# A nanobody against Ferroplasma acylphosphatase

A phenylalanine on a β-strand, next to a helix rich in charged residues, marked the site that this nanobody (VHH) occupied on acylphosphatase from Ferroplasma. All structures and binding outcomes described here were computed, and none was measured.

Target sequence: MSTVKFVFHGTVQGIGFRAHVKKKAMELGIKGWVKNNQDGSVSAVFSGDEEMISIMDGYCRKIPLAELSSVESMPADDANFDSFEIIRD

Starting nanobody: QVQLQESGGGLVQPGGSLRLSCAASGFNINRVWINWVRQAPGEGREWVSSILSVADLIYYADSVKGRFTIARDNVKNTLYLLMDSLKSDDTAVYYCARSIYASRDDVRYLSSWGQGTQVTVSS

Here is the predicted structure of the unmutated complex.
């Protein structure tokens, strides 16, 4: 089990990106969260099986209407996530 | 159980071609990121290419774009790095390595390194 944080830059807000992410994460058994940032990017934390996180990364890069300019990826500290949630502020 | 084994290196003249193999055991090579990385003598490791086959995502470093191509053999659980128009600057030990995410700019988080395969381009 691993936990990875991603920041997706580009055209990623206002296109249903977070909803696509949550649906796929639930299908893959991934826990964590996804959130719109004030700078227009989307942050996500994926906790789960490494193969499923790899598939999730690939899925995010092909979400309809998204146009990614860059993706930041980094290991994150493990936490006990019960679910996958959209964080709304 | 997760293992990657590189092969296919050798000595070649400038302008020549080689095909490197990256064979996986213990997992499906198509369902994870696989990265080609090279290390020249006395140098740090340099990212070359990455693929996530199930998503049909392939990336190349600018230094090899147009000359190197990743090919797949799903029956053999093997990826190939097809190297054309080789230059002396391509001389290095070539590794394939697994990662959780695309690691174009950060080879520190790669795993399952083999011993590598030597490519020597003799001028």
């Amino acid at each position: 089990m691993s936990t990875v944080k991603f920041v997706f830059h580009g055209t990623v807000q206002g296109i249903g990106f977070r909803a696509h992410v949550k649906k796929k994460a639930m299908e893959l058994g991934i826990k964590g969260w996804v959130k719109n940032n004030q700078d227009g990017s989307v942050s996500a934390v994926f906790s789960g099986d490494e193969e499923m996180i790899s598939i999730m990364d690939g899925y995010c890069r092909k979400i309809p209407l998204a146009e990614l300019s860059s993706v930041e990826s980094m290991p994150a500290d493990d936490a006990n996530f019960d679910s996958f949630e959209i964080i709304r502020d | 159980q997760v293992q990657l084994q590189e092969s296919g290196g050798g000595l070649v003249q400038p302008g020549g071609s080689l095909r490197l193999s990256c064979a996986a055991s213990g997992f499906n090579i198509n369902r994870v990121w696989i990265n080609w990385v090279r290390q020249a003598p006395g140098e740090g490791r340099e990212w070359v290419s990455s693929i996530l086959s199930v998503a049909d995502l392939i990336y190349y470093a600018d230094s090899v774009k147009g000359r190197f191509t990743i090919a797949r053999d799903n029956v053999k659980n093997t990826l190939y790095l097809l190297m054309d128009s080789l230059k002396s600057d391509d001389t290095a030990v070539y590794y394939c390595a697994r990662s959780i995410y695309a690691s174009r700019d950060d080879v520190r988080y790669l795993s399952s390194w083999g011993q590598g395969t030597q490519v020597t381009v003799s001028s």

Numbering runs sequentially along each chain and follows no antibody scheme. At the start, the binder's CDR1 and CDR2 lay along the target helix from Glu51 to Lys62. CDR3 touched the same helix and reached across to the strand residues Val4, Phe6, Ser73 and Pro75. Each mutant was made from the working design, the best sequence up to that point, and compared with it.

## D56W + Y109T

Predicted affinity was much lower with D56W + Y109T. In CDR2, binder Asp56 only grazed target Lys62, and the larger tryptophan did no more. In CDR3, Tyr109 had rested against target Pro75, whereas threonine found no lasting partner. The pair thus gave up a ring-on-proline contact for no evident gain, although either substitution could have contributed to the drop.

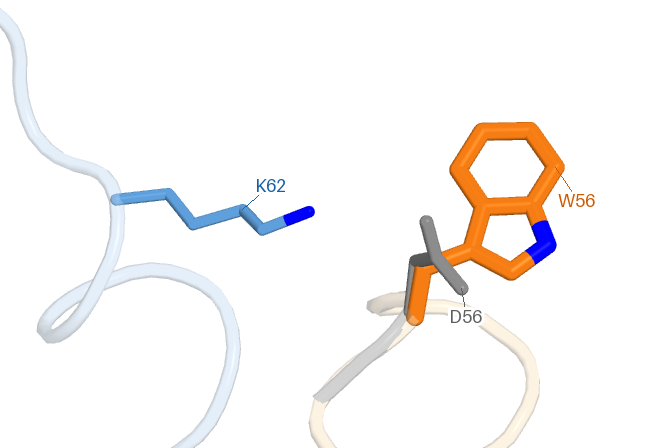
D56W is shown beside target Lys62, with the old side chain in gray, the new one in orange and the target in blue. These views use one predicted model apiece and draw its polar contacts as dashes; a bond that most other predictions lack is treated as absent in the text.

## I100R

The I100R mutant was predicted to bind worse. Ile100 in the binder's CDR3 sat among target Val4, Glu50 and Ile53, with a backbone hydrogen bond to Ser54. Arginine added hydrogen bonding to Ser2 and Ser54, and binder Tyr101 gained contact with target Asp57, but the contact with Ile53 disappeared. The polar additions apparently did not repay the lost hydrophobic packing.

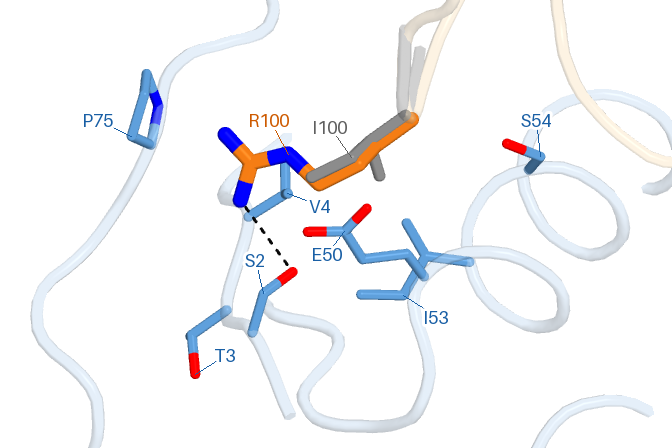
I100R is shown with target Ser2, Val4, Glu50, Ile53 and Ser54.

## S99D + Y101R

S99D + Y101R was predicted to be strongly deleterious. Binder Ser99 had been at the fringe of target Ser54, while Tyr101 lay over Val4, Phe6 and Ser73 on the target's strands. The mutant could not be placed reliably, so its contacts are unknown. Putting charges beside a largely nonpolar patch was a plausible cause.

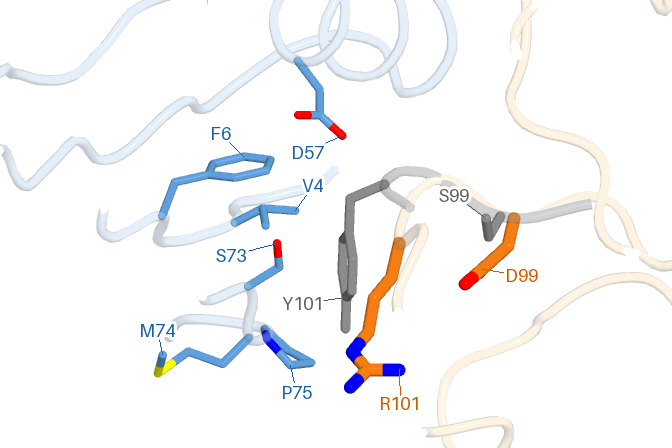
S99D + Y101R is laid onto the earlier design's pose, near target Val4, Phe6, Asp57 and Ser73.

## L52F + L57F

With L52F + L57F, the nanobody was expected to be a far weaker binder. Both CDR2 leucines had leaned on the target helix, Leu52 at Ser54 and Leu57 at Gly58, Arg61 and Lys62. No trustworthy arrangement of the mutant complex emerged. Rigid aromatic rings may have been too bulky for so close an approach, at one position or both.

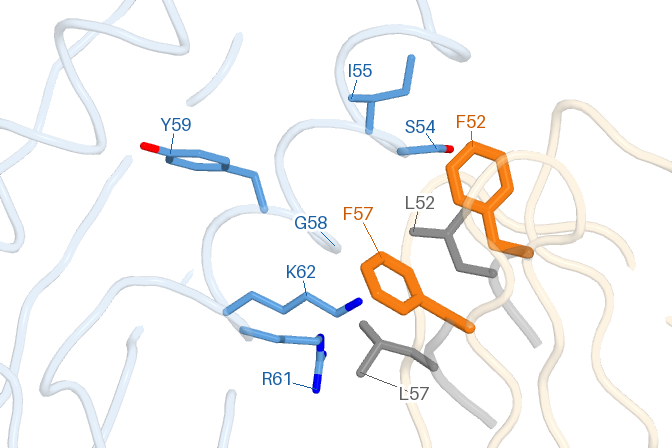
L52F + L57F is shown with target Ser54, Gly58, Arg61 and Lys62.

## R31N

R31N was predicted to be neutral. Arg31 in the binder's CDR1 formed a salt bridge with target Glu51. Asparagine gave up the charge pairing but stayed against Glu51 and also touched Ile55. Either the new contact compensated or the salt bridge was worth little, as is common where water competes for the charges. The working design kept Arg31.

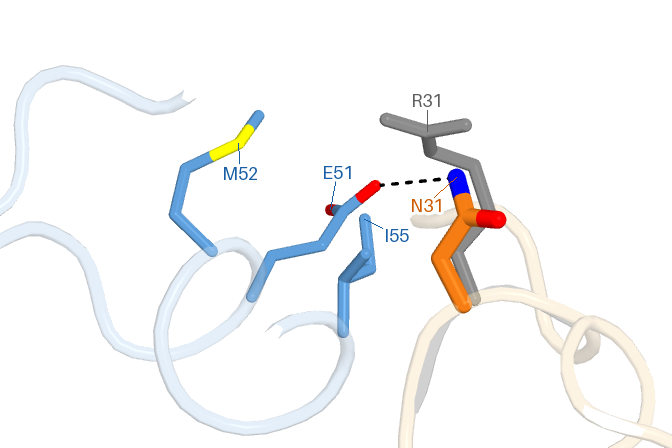
R31N is shown near target Glu51, Met52 and Ile55.

## V54T + Y101T

The V54T + Y101T mutant was predicted to bind much more weakly. Binder Val54 had only brushed target Ile55, and threonine there made no consistent contact. Thr101 still met target Phe6 and hydrogen-bonded to Ser73, but no longer reached Val4. Binder Trp33 also lost its packing against target Ser54. Poorer coverage of the nonpolar strand surface may have mattered, though neither substitution was tested alone.

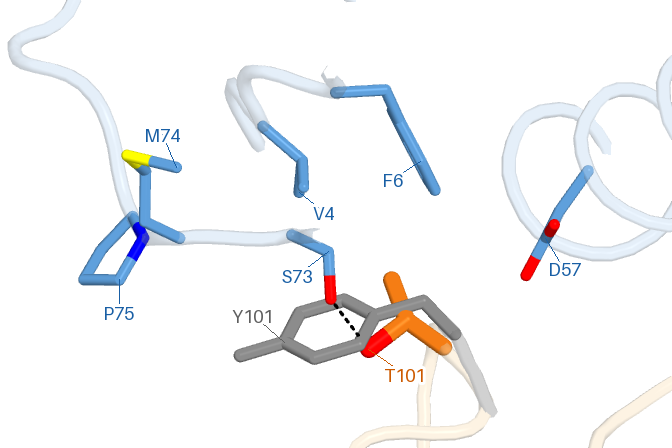
Y101T is shown with target Val4, Phe6, Ser73 and Pro75.

## I100N

I100N gave a much lower predicted affinity. Binder Asn100 hydrogen-bonded to target Ser2 and, through its backbone, to Ser54, and it remained against Glu50. It lost the contacts that isoleucine had made with Val4 and Ile53. Because the two side chains are similar in size, the result suggested that this spot called for a nonpolar surface.

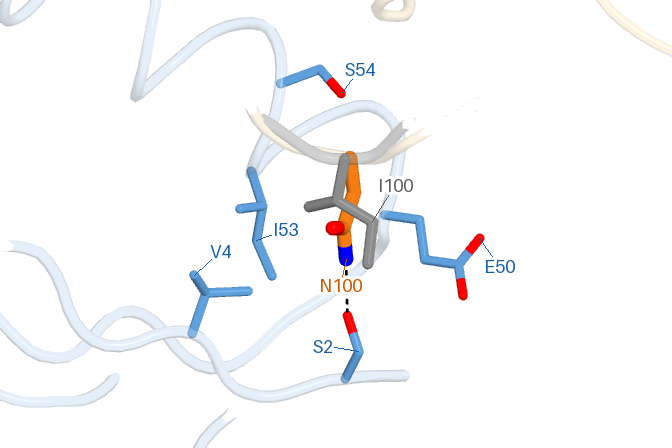
I100N is shown among target Ser2, Val4, Glu50, Ile53 and Ser54.

## A102F

The A102F mutant was predicted to bind more tightly. Ala102 in the binder's CDR3 had offered only a backbone hydrogen bond to target Asp57. Phenylalanine preserved it, added a backbone hydrogen bond to Arg61 and settled against that residue. An aromatic ring can lie along arginine's aliphatic stem or flat charged tip, which probably explained the gain. A102F entered the working design.

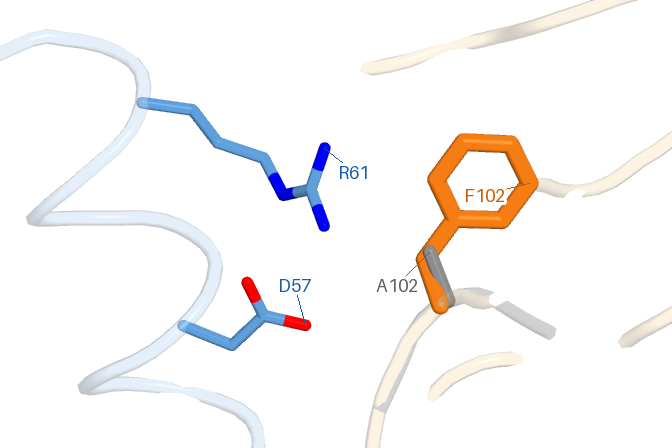
A102F is shown beside target Asp57 and Arg61.

## R98A + Y109F

R98A + Y109F was expected to make a weaker binder. In the working design, binder Arg98 formed a salt bridge with target Glu50, which alanine could not replace. Phe109 kept an aromatic ring yet did not hold tyrosine's contact with target Pro75. A new backbone hydrogen bond from binder Phe102 to target Ser73 seemed insufficient to offset these losses, whose separate costs were not resolved.

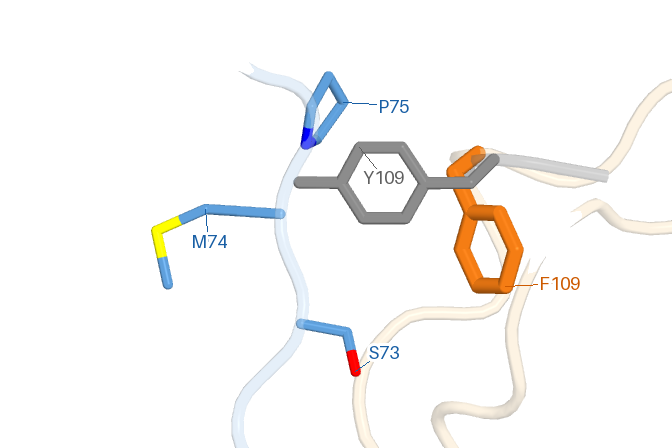
Y109F is shown near target Ser73, Met74 and Pro75.

## Y101R + F102L

Predicted affinity fell sharply with Y101R + F102L. Binder Arg101 touched target Phe6 and Asp57 and hydrogen-bonded to Ser73, but lost Val4. Leu102 still lay against target Arg61, although of its backbone hydrogen bonds only the one to Asp57 survived. Both a charge over the nonpolar strand patch and a looser hold on Arg61 could have contributed.

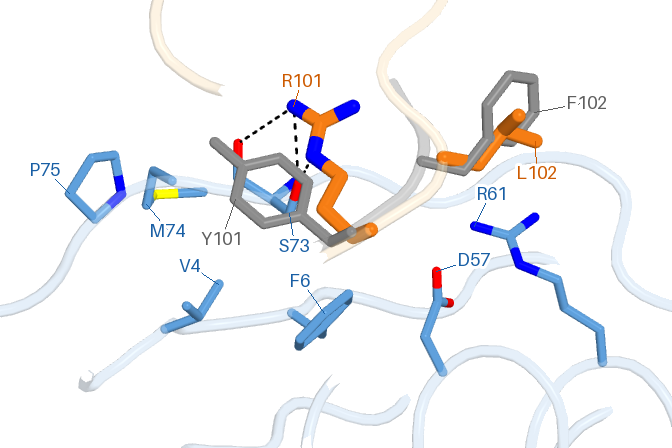
Y101R + F102L is shown with target Val4, Phe6, Asp57, Arg61 and Ser73.

## R31L

R31L left predicted affinity essentially unchanged. Leucine replaced the binder's salt bridge to target Glu51 with simple packing against the same residue. Arginine, asparagine and leucine had now fared alike, suggesting that this CDR1 position did not depend on charge. The substitution was not carried forward.

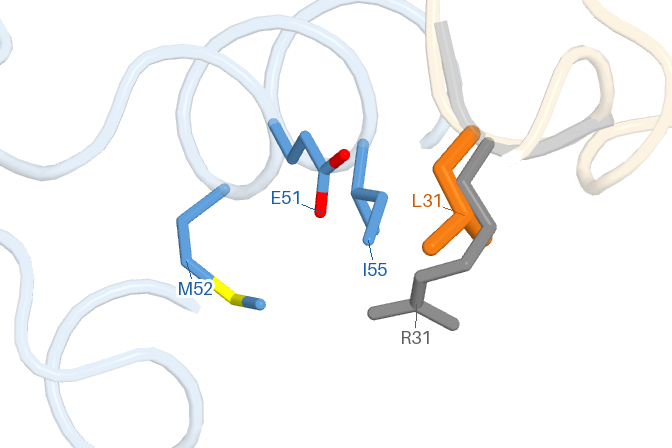
R31L is shown beside target Glu51, Met52 and Ile55.

## R98E + Y101D

The R98E + Y101D mutant was predicted to bind far worse. Its position on the target was too uncertain for contacts to be read. In the earlier geometry, binder Glu98 would have faced the like charge of target Glu50, and Asp101 would have brought a carboxylate to target Val4 and Phe6. Charge repulsion and the cost of stripping water from an acid were both reasonable explanations.

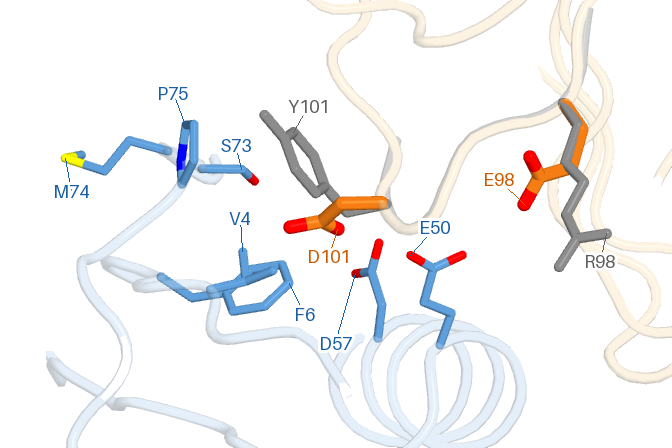
R98E + Y101D is laid onto the earlier design's pose, near target Val4, Phe6, Glu50 and Ser73.

## Y59Q + I100L

Y59Q + I100L was predicted to be highly deleterious. Glutamine lost the faint contact between binder Tyr59 and target Arg61. Leu100 touched target Val4 and Glu50 but not Ile53, and binder Trp33 no longer packed against target Asp57. Leucine branches farther from the backbone than isoleucine, so shape may have counted alongside hydrophobicity, though Y59Q could have shared the blame.

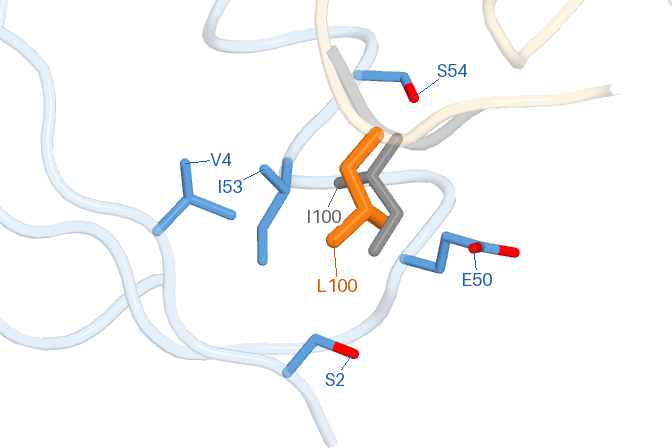
I100L is shown among target Val4, Glu50, Ile53 and Ser54.

## A55L + I100V

Predicted affinity was higher with A55L + I100V. In CDR2, binder Leu55 kept the backbone hydrogen bond to target Lys62 and lay against Gly58, a contact that alanine had made at the start but lacked in the working design. Glycine leaves room on a helix surface that a larger side chain can fill.

Binder Val100 retained target Glu50 and Ile53 and gained a hydrogen bond between its backbone and that of Ser54. The benefit could not be assigned to either substitution, and both joined the working design.

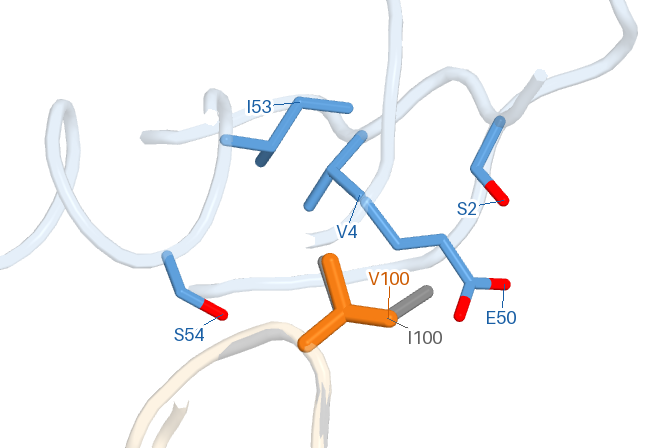
I100V is shown with target Val4, Glu50, Ile53 and Ser54.

## L57Q + V100A

The L57Q + V100A mutant was expected to be a much weaker binder. Binder Gln57 hydrogen-bonded to the backbone of target Gly58 and stayed against Lys62, but lost leucine's contact with Arg61. Ala100 kept the backbone bonding to target Ser54 while falling short of Ile53. Packing was lost at both positions, and the extra hydrogen bond seemingly could not make up for it.

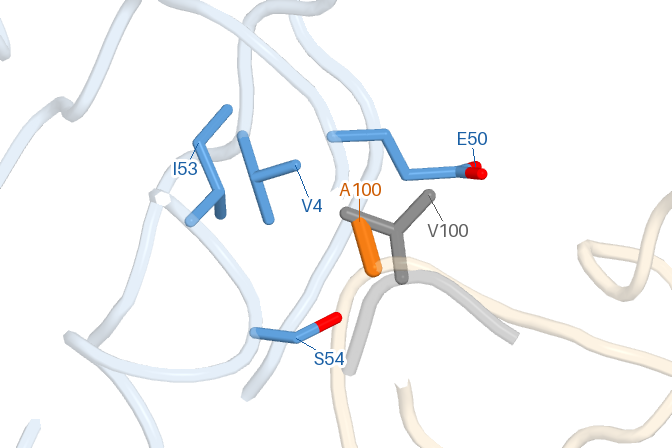
V100A is shown near target Val4, Glu50, Ile53 and Ser54.

## Y101V

With Y101V, the nanobody was predicted to bind about as well as before. Valine held on to target Val4 and Phe6 but lost Ser73, and binder Val100 lost its backbone-to-backbone bond with target Ser54. An aromatic ring therefore appeared dispensable as long as the nonpolar patch stayed covered. The similarly shaped but polar threonine had missed Val4. Tyr101 remained in the working design.

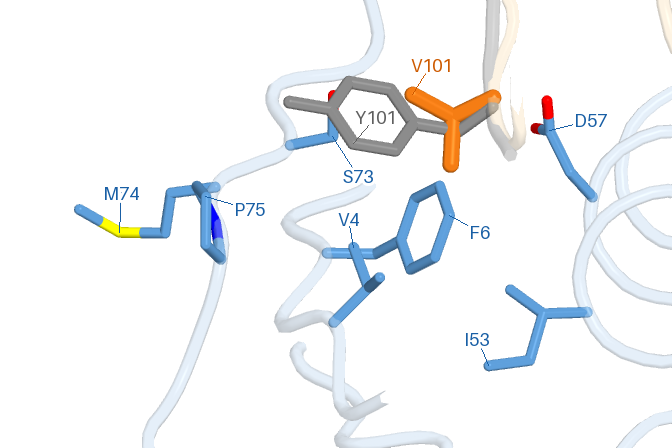
Y101V is shown with target Val4, Phe6, Ile53 and Ser73.

## V100I + Y101F

V100I + Y101F was predicted to be beneficial. The binder's restored Ile100 touched target Glu50 and Ile53 as valine had, and still hydrogen-bonded to Ser54, though no longer backbone to backbone. Phe101 kept target Val4, Phe6 and Ser73 and extended to Met74 and Pro75. Removing the hydroxyl may have let the ring sit more fully on the strands, but its effect was not isolated. Both substitutions were carried forward.

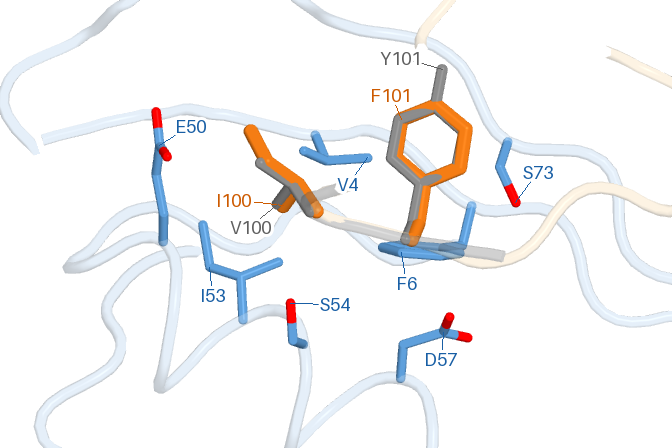
V100I + Y101F is shown with target Val4, Phe6, Glu50, Ile53 and Ser73.

## Y109T

The Y109T mutant was predicted to bind more weakly. Threonine lost the contact between binder Tyr109 and target Pro75, while binder Phe101 picked up one with target Asp57. Aromatic rings stack well on proline, and this single substitution suggested that the pairing was useful here. Tyr109 was retained.

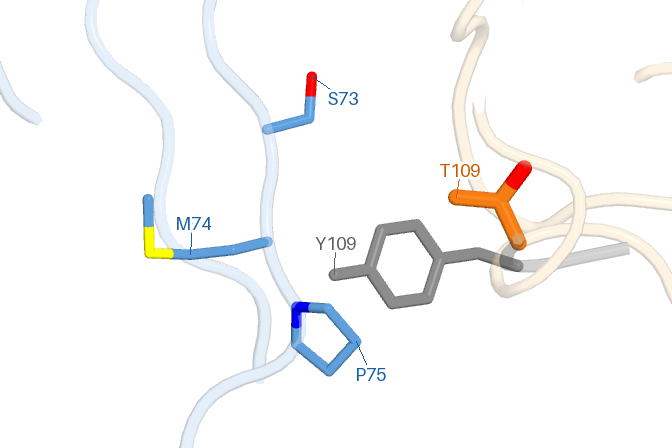
Y109T is shown beside target Ser73, Met74 and Pro75.

## The final design: A55L + Y101F + A102F

The best design was the one reached with V100I + Y101F. Since position 100 had returned to isoleucine, it differed from the start by A55L + Y101F + A102F. It was predicted to bind far more tightly than the starting nanobody, and its interface was modelled with confidence.

Final nanobody: QVQLQESGGGLVQPGGSLRLSCAASGFNINRVWINWVRQAPGEGREWVSSILSVLDLIYYADSVKGRFTIARDNVKNTLYLLMDSLKSDDTAVYYCARSIFFSRDDVRYLSSWGQGTQVTVSS

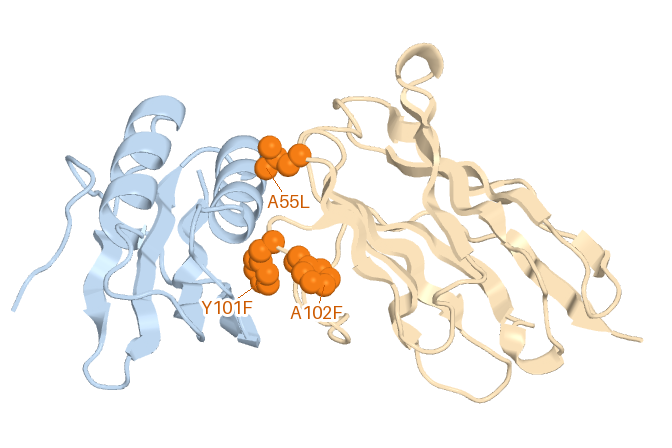
The whole final complex is shown with the target in pale blue, the binder in pale orange and the side chains that differ from the start as orange spheres.

## What the target wanted from a binder

The predictions favored a hydrophobic stretch at binder positions 100 to 102. Position 100 did best with isoleucine or valine, the β-branched side chains that reached target Ile53. Position 101 suited a residue covering both Val4 and Phe6 of the target, with phenylalanine extending to Met74 and Pro75. At 102, phenylalanine against target Arg61 was preferred to alanine. Backbone hydrogen bonds to target Ser54 and Asp57 accompanied this packing.

Around that core, the favored design had leucines at 52, 55 and 57 along the target helix, Trp33 hydrogen-bonded to target Asp57, Arg98 paired with target Glu50 and Tyr109 on target Pro75. Support for the leucines and Arg98 came only from paired substitutions, and Trp33 was never varied. Binder position 31 tolerated charged, polar and nonpolar residues.

The predictions argued against polar or charged residues at 100 and against shortening Tyr109. With the caution due to double mutants, they also disfavored leucine or alanine at 100, charge or threonine at 101, acids at 98 or 99, and phenylalanines at 52 and 57 together. Trading nonpolar packing for an added hydrogen bond repeatedly went with lower predicted affinity.